Swaps in an antibody Fv against a Paenibacillus protein

The target is a DUF2577 domain-containing protein from Paenibacillus: MIDVIKRVSIAAVDSTNPVTIAYGTVTSTSPFEVLVDQRFTLPEEVLVIPEYASKLNLVNGDKILMLRVQGGQNFVVLDRLVNP

The starting Fv, numbered sequentially along each of its heavy and light chains: VH: EVQLVESGGGLVQPGGSLKLSCAASGFTFSDYYINWVRQAPGKGLEWVARINIKSNNYDTYYADSVKDRFTISRDDSKNTAYLQMNNLKTEDTAVYYCARVDHRLHLSFDYWGQGTLVTVSS VL: QTVVTQEPSLTVSPGGTVTLTCGSSTGAVADLHFPNWVQQKPGQAPRGLIGSFNKRVSGTPARFSGSLLGGKAALTLSGVQPEDEAEYYCLLFYGRDRVFGGGTKLTVL

The two are predicted to dock like this:
Amino acid sequence: MIDVIKRVSIAAVDSTNPVTIAYGTVTSTSPFEVLVDQRFTLPEEVLVIPEYASKLNLVNGDKILMLRVQGGQNFVVLDRLVNP
Amino acid sequence: EVQLVESGGGLVQPGGSLKLSCAASGFTFSDYYINWVRQAPGKGLEWVARINIKSNNYDTYYADSVKDRFTISRDDSKNTAYLQMNNLKTEDTAVYYCARVDHRLHLSFDYWGQGTLVTVSS
Amino acid sequence: QTVVTQEPSLTVSPGGTVTLTCGSSTGAVADLHFPNWVQQKPGQAPRGLIGSFNKRVSGTPARFSGSLLGGKAALTLSGVQPEDEAEYYCLLFYGRDRVFGGGTKLTVL
Repeated sequence: MIDVIKRVSIAAVDSTNPVTIAYGTVTSTSPFEVLVDQRFTLPEEVLVIPEYASKLNLVNGDKILMLRVQGGQNFVVLDRLVNP
Repeated sequence: EVQLVESGGGLVQPGGSLKLSCAASGFTFSDYYINWVRQAPGKGLEWVARINIKSNNYDTYYADSVKDRFTISRDDSKNTAYLQMNNLKTEDTAVYYCARVDHRLHLSFDYWGQGTLVTVSS
Repeated sequence: QTVVTQEPSLTVSPGGTVTLTCGSSTGAVADLHFPNWVQQKPGQAPRGLIGSFNKRVSGTPARFSGSLLGGKAALTLSGVQPEDEAEYYCLLFYGRDRVFGGGTKLTVL
């Protein structure tokens, strides 16, 4: 009983696409484009860049940390990664 | 009522130029990316160009087939986007649509204009 | 060069169910391609139906649903109506690029 309840509960949460950590590689700075999972180049429309992140002077090849917002549609750029 | 109305199409010889307009109403035009999409007679849709909004420096992007010949622009005070087409070729013959993209919600090409026909022939 | 592939034509009876598919030459279609579905009836301007693979545009009838199925984007029409006879285009995002499929002509007989 408990194991079934846990499995159903986890599946229900996963179906909402909860917030996750995402890692990206900058592939263009104009437009700002980010490669995710080594196969998806995210369009700039889904990248949320706070003012401080716009001042990081990101360059092609930089590894970055992002949050993928619940629902999976938007990615908040957090910072350049050190020791990627 | 959201509306987009294209104008400026017509008949032009190869090597000629036209400027298309897309007049918008019923929404806050300055909040939306504007795209041009074309459809050759009896063919499917082909993306042509996009212009971003002020917060993205009005950056512009083009399909390879039109790069360096077409220039997209906008005037937010007139609620109008433009497509300047230079050095036109017969393969540019199409109905040209402008469309908005709802980048804040679903990245949907939700509203389109009626289109304006551009014919490039000798 | 990226090619987006759709069935050229499909036929469905009124009240029936049909699924249109949208494949990519680059591999499996996923949510991060942000699939769009666009309807164009004869002699009319296109209109958006679905963005981000399964999000209905305002005014899209509930009988239209989007999904990811078998490595493709899918548009399912349940309880098809005669007015659904149209051409349906899939659109995929690849960074700055937007690539349309060839369109599926849906006939309702």

However plausible they seem, the structures and binding effects described here are computed predictions, not measurements.

What happens when the starting design takes V to T at heavy position 101 and L to F at light position 32? The candidate ranks far lower. Light L32, in CDR-L1, sits against target F40, L42, R68 and F75, a largely hydrophobic patch where a bulkier ring may not fit. Heavy V101, in CDR-H3, has no lasting target contact. The candidate has no reliable pose, so its new contacts are unknown.

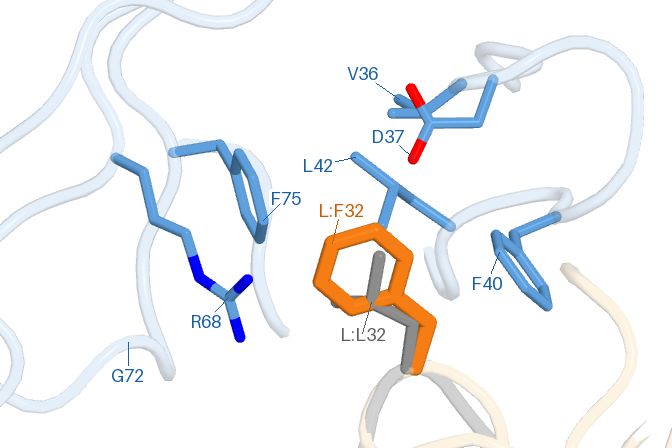
L to F at light position 32 beside target F40, L42, R68 and F75, with the old side chain gray, the new one orange and the target's residues blue. Throughout, dashed lines are the polar contacts of just the one model drawn; the text goes by what most predictions agree on, which may be fewer bonds.

How does L to F at light position 32 fare alone? The modelled interaction gets weaker than in the starting design. Again the pose is uncertain. Phenylalanine is hydrophobic like leucine, so the trouble around target F40 and F75 is probably size or shape. The steeper fall of the previous pair suggests that threonine at heavy 101 adds a cost there.

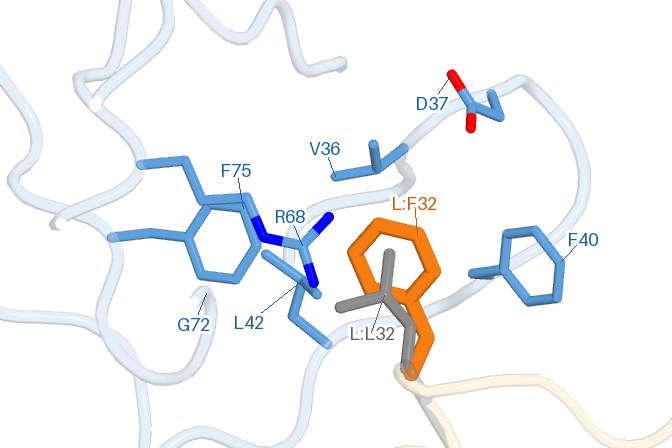
L to F at light position 32, with target V36, F40, L42 and F75.

What does H to Q at heavy position 103 do? The ranking is about unchanged, and the start remains the working design. Both histidine and glutamine rest against target E45 from CDR-H3, so one polar side chain seems able to stand in for the other. Light L32 loses its contact with target R68 at no evident cost.

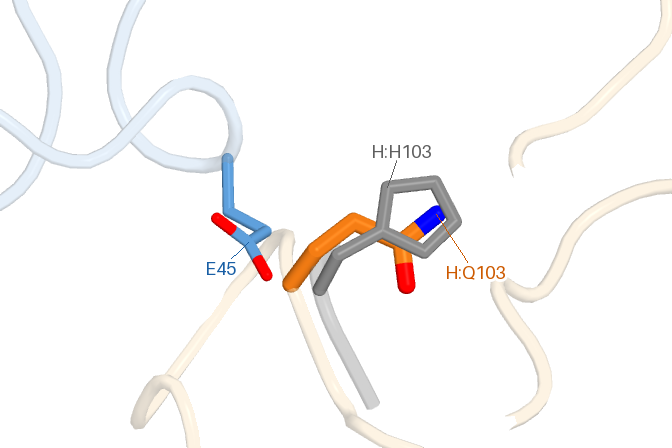
H to Q at heavy position 103, next to target E45.

What follows from L to R at light position 32 with F to S at light position 93? By the model, this candidate is far less likely to bind. Arginine brings a charge to the hydrophobic patch, close to the like charge of target R68. Serine removes the CDR-L3 ring that lies against target P43. Either could be harmful, but no dependable pose emerges to show how.

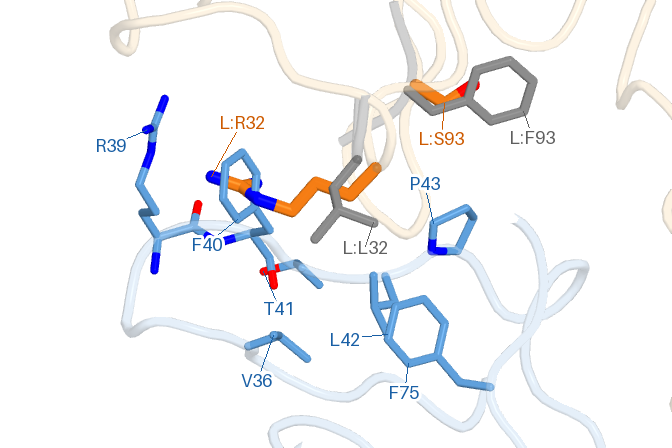
L to R at light position 32 and F to S at light position 93, laid onto the earlier design's pose near target F40, L42, P43 and F75.

And what of L to I at light position 32? It is strongly disfavored by the calculation, which cannot place the binder with confidence. Isoleucine matches leucine in size and hydrophobicity but branches closer to the backbone. Taken with the phenylalanine result, this suggests that the patch around target F40, L42 and F75 selects for leucine's particular shape.

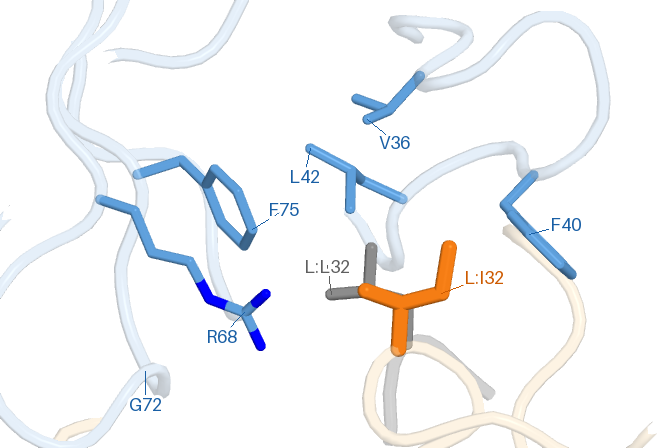
L to I at light position 32, among target F40, L42, R68 and F75.

What is the effect of R to H at light position 96 with R to N at light position 98? The modelled interaction gets much weaker. In the working design, light R96 forms a salt bridge with target E33, hydrogen bonds to target S28 and leans on target P31, while light R98 pairs with target E45. The new pose is unresolved, but shorter, largely uncharged residues in CDR-L3 would be unlikely to keep those salt bridges.

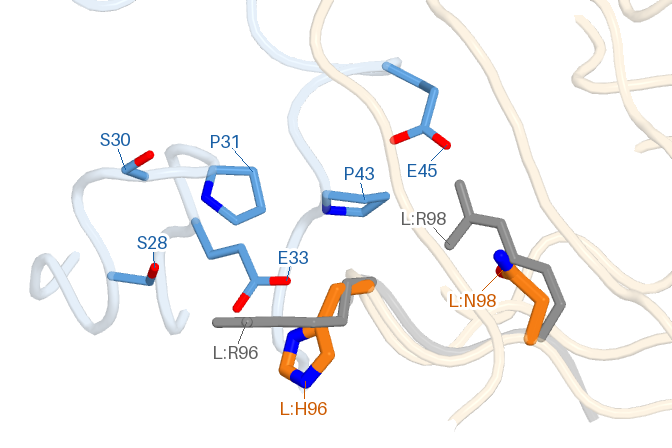
R to H at light position 96 and R to N at light position 98, with target S28, P31, E33 and E45.

How does N to R at heavy position 56 compare? It ranks higher and becomes the working design. The asparagine, in CDR-H2, makes no consistent contact. Arginine reaches target E44 to form a salt bridge and hydrogen bonds to the backbone of target E44 and L47. Its length and charge appear to suit this acidic stretch, outweighing the loss of a hydrogen bond from heavy Y61 to target E44.

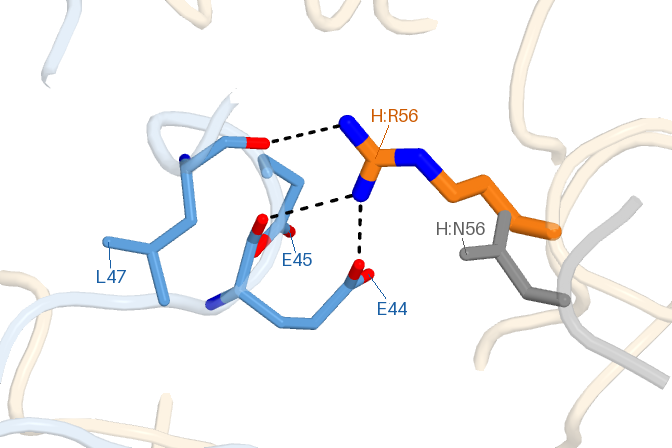
N to R at heavy position 56, with target E44, E45 and L47.

What comes of L to D at heavy position 107 with Y to R at light position 94? The candidate ranks far below the working design. Heavy L107, in CDR-H3, lies against target E45 and V46, so aspartate would trade nonpolar contact for a negative charge beside a glutamate. Light Y94, in CDR-L3, only grazes target T41. Repulsion is a plausible cause, but with paired swaps and no trustworthy pose, the arginine may share the blame.

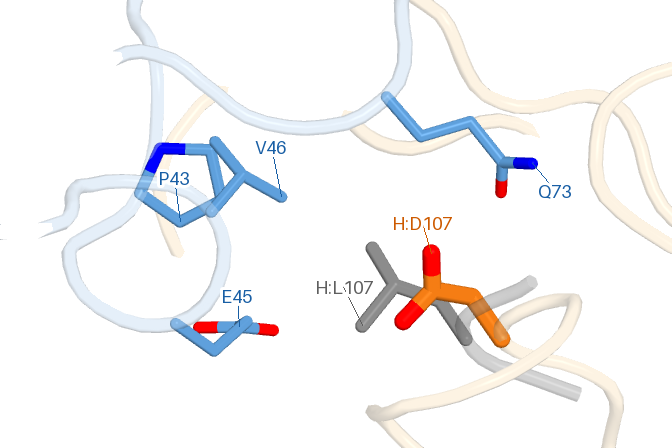
L to D at heavy position 107, with target P43, E45, V46 and Q73.

What about A to S at light position 28 with D to T at light position 31? The calculation strongly disfavors this CDR-L1 pair. Serine keeps alanine's backbone hydrogen bond to target R39. Threonine, however, merely brushes target R68, where aspartate makes a salt bridge, and heavy L107 loses contact with target V46. The missing charge pair is the likeliest explanation, though neither swap is tested alone.

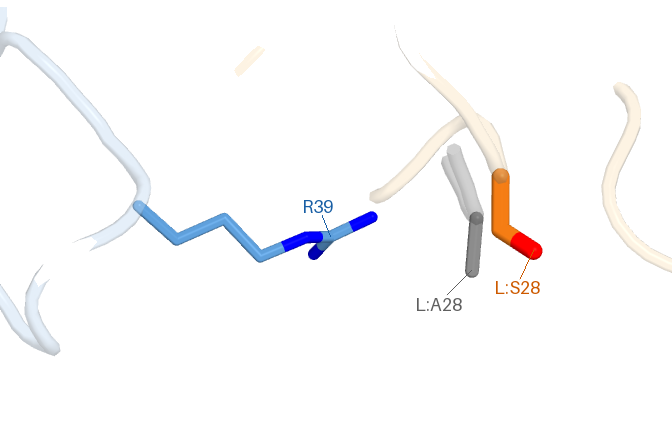
A to S at light position 28, beside target R39.

What happens with R to G at heavy position 104 and L to G at heavy position 105? The modelled interaction gets stronger, and both swaps join the working design. Before and after, these CDR-H3 positions only skim target N74 and Q73, so their own contacts do not explain the gain. Elsewhere, light R96 gains contacts with target S28 and E33, while heavy Y33 loses a hydrogen bond to target E44. Shedding bulky side chains may help the loop settle.

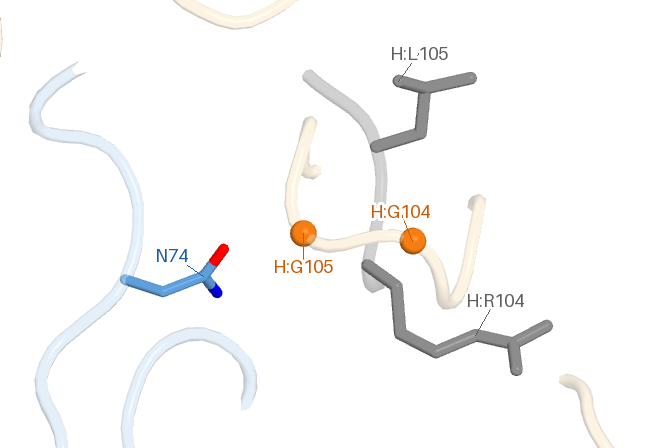
R to G at heavy position 104 and L to G at heavy position 105, near target N74.

How does the design respond to A to V at light position 28 with R to S at light position 98? It becomes much less likely to bind, by the model. The backbone hydrogen bond from light 28 to target R39 disappears, as does the salt bridge from light 98 to target E45. The pose shifts, and heavy R50 and R56 lose their salt bridges to target E44. One or both original residues probably help hold the Fv in position.

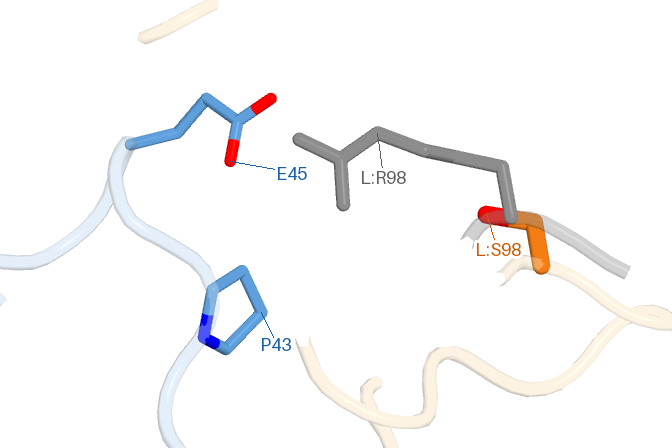
R to S at light position 98, with target P43 and E45.

Where does R to S at heavy position 50 with F to A at light position 34 rank? It ranks far lower. Heavy R50, in CDR-H2, forms salt bridges with target E44 and E45, and light F34, in CDR-L1, covers target P43, V46 and Q73. The small replacements presumably give up both charge pairing and close packing, but the pose is too uncertain to confirm this, and their costs cannot be separated.

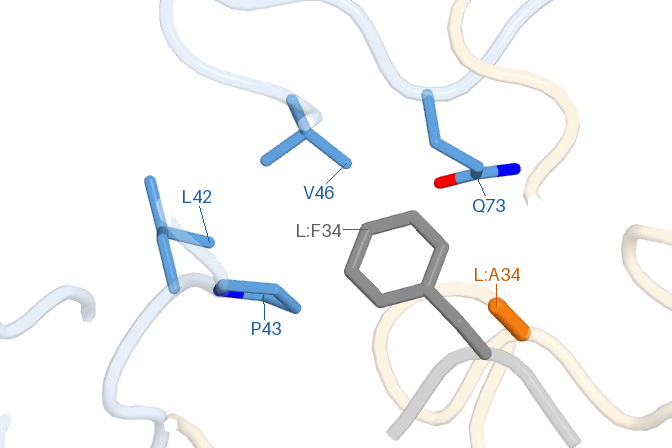
F to A at light position 34, with target L42, P43, V46 and Q73.

What do D to L at heavy position 102 and S to N at heavy position 108 bring? The pair is favored by the calculation and carried forward. Direct contacts explain little: in CDR-H3, heavy L102 just reaches target E45, and heavy 108 has no regular partner either way. Heavy Y61 gains a hydrogen bond to target S30 and heavy V101 settles against target E45, while heavy R56 loses its bonds to the target backbone and light F93 leaves target P43. Removing a negative charge near the target's glutamates may help.

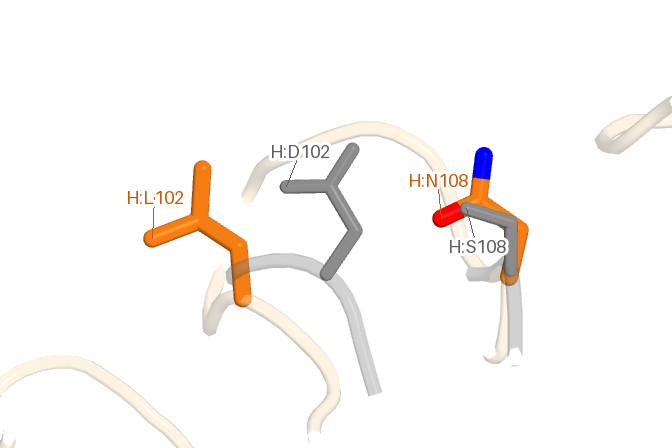
D to L at heavy position 102 and S to N at heavy position 108, with no target residue close enough to be drawn.

What results from Y to K at heavy position 33 with G to Q at heavy position 104? The candidate ranks about level with the working design and is not kept. Where the CDR-H1 tyrosine rests on target E45, lysine forms salt bridges with target E44 and E45, but heavy R50 loses its own. Glutamine bonds to the backbone of target E45 and L47 and touches V48, replacing glycine's backbone bonds to target E45 and N74. The gains and losses seem to cancel.

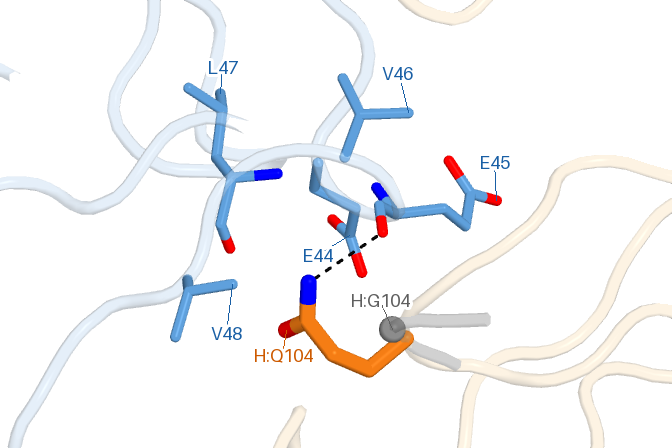
G to Q at heavy position 104, with the old binder laid onto the new pose near target E45, L47 and V48.

What does H to Q at heavy position 103 do in the present working design? The modelled interaction is about as strong as before, and histidine stays. It has only glancing contacts here, whereas glutamine hydrogen bonds to the backbone of target E45 and L47. Heavy R56 also regains its bonds to the target backbone. Extra hydrogen bonds need not raise the ranking, perhaps because polar groups must give up water to make them.

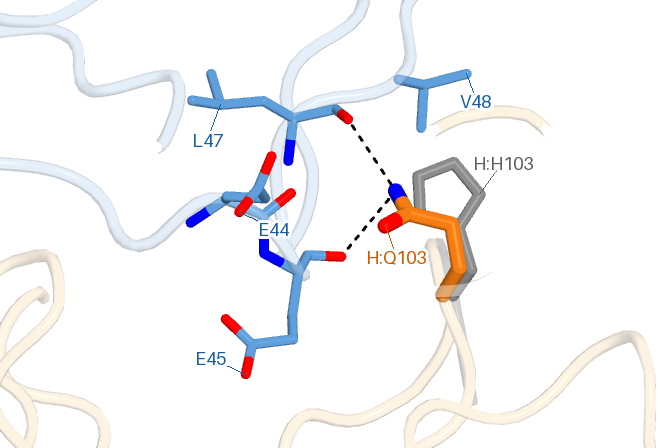
H to Q at heavy position 103, with target E44, E45, L47 and V48.

What if R to N at heavy position 56 accompanies H to Q at heavy position 103? The calculation has no clear preference, so the working design stands. Asparagine gives up the salt bridge to target E44, while glutamine bonds to the backbone of target E44 and L47. The arginine that helps earlier thus looks dispensable in this setting, possibly because the altered CDR-H3 holds the same stretch of target.

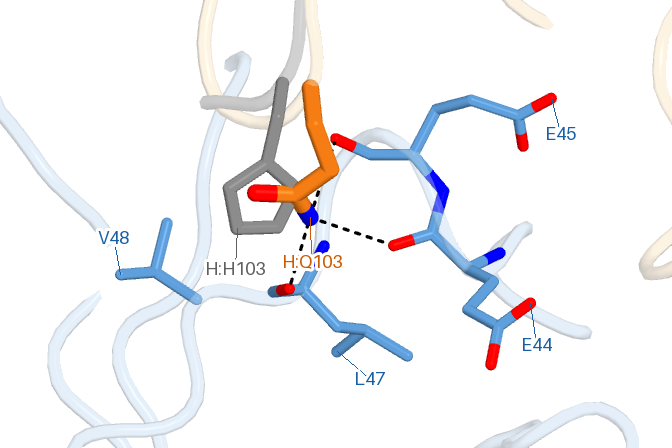
H to Q at heavy position 103, near target E44, E45, L47 and V48.

How do R to Y at heavy position 50 and V to N at heavy position 101 fare together? The ranking hardly moves, and neither is adopted. Tyrosine loses arginine's salt bridges and only grazes target P31 and E44. Asparagine turns valine's packing against target E45 into a hydrogen bond, while heavy D59 bonds to target S30 and heavy H103 to the backbone of target L47. These additions may compensate for the lost charge.

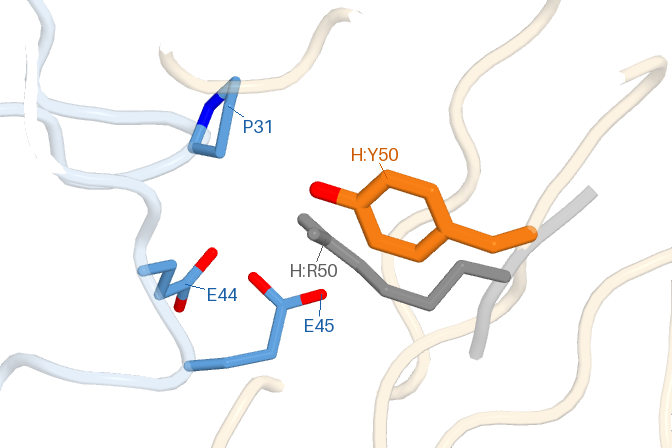
R to Y at heavy position 50, with target P31, E44 and E45.

The best design of the series ranks far higher than the start and has a confidently predicted interface. Its swaps are all in the heavy chain: N to R at position 56, D to L at 102, R to G at 104, L to G at 105 and S to N at 108.

Its sequence is: VH: EVQLVESGGGLVQPGGSLKLSCAASGFTFSDYYINWVRQAPGKGLEWVARINIKSRNYDTYYADSVKDRFTISRDDSKNTAYLQMNNLKTEDTAVYYCARVLHGGHLNFDYWGQGTLVTVSS VL: QTVVTQEPSLTVSPGGTVTLTCGSSTGAVADLHFPNWVQQKPGQAPRGLIGSFNKRVSGTPARFSGSLLGGKAALTLSGVQPEDEAEYYCLLFYGRDRVFGGGTKLTVL

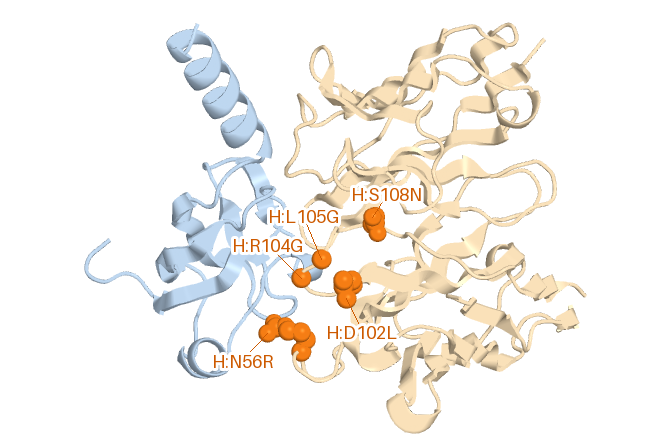
The whole final complex, with the target pale blue, the binder pale orange and the side chains that differ from the start as orange spheres.

Against this target, the predictions favor closely fitting hydrophobic contacts flanked by matched charges. The clearest preference is for leucine at light 32, against target F40, L42 and F75, where even isoleucine or phenylalanine is disfavored. Paired swaps also support keeping an aromatic ring at light 34 and leucine at heavy 107 near target V46, aspartate at light 31 for target R68, and arginines at light 96 and 98 for target E33 and E45. A small residue at light 28 preserves the backbone bond to target R39.

Around target E44 and E45, the predictions favor positive or hydrogen-bonding side chains but allow several arrangements. Arginines at heavy 50 and 56 serve, yet each can be replaced when other polar contacts form nearby. In CDR-H3, the favored pairs are leucine at heavy 102 with asparagine at 108, and glycines at heavy 104 and 105. The calculations argue against placing negative charge near these target glutamates, stripping the light chain's salt bridges, or assuming that more contacts alone make a better design.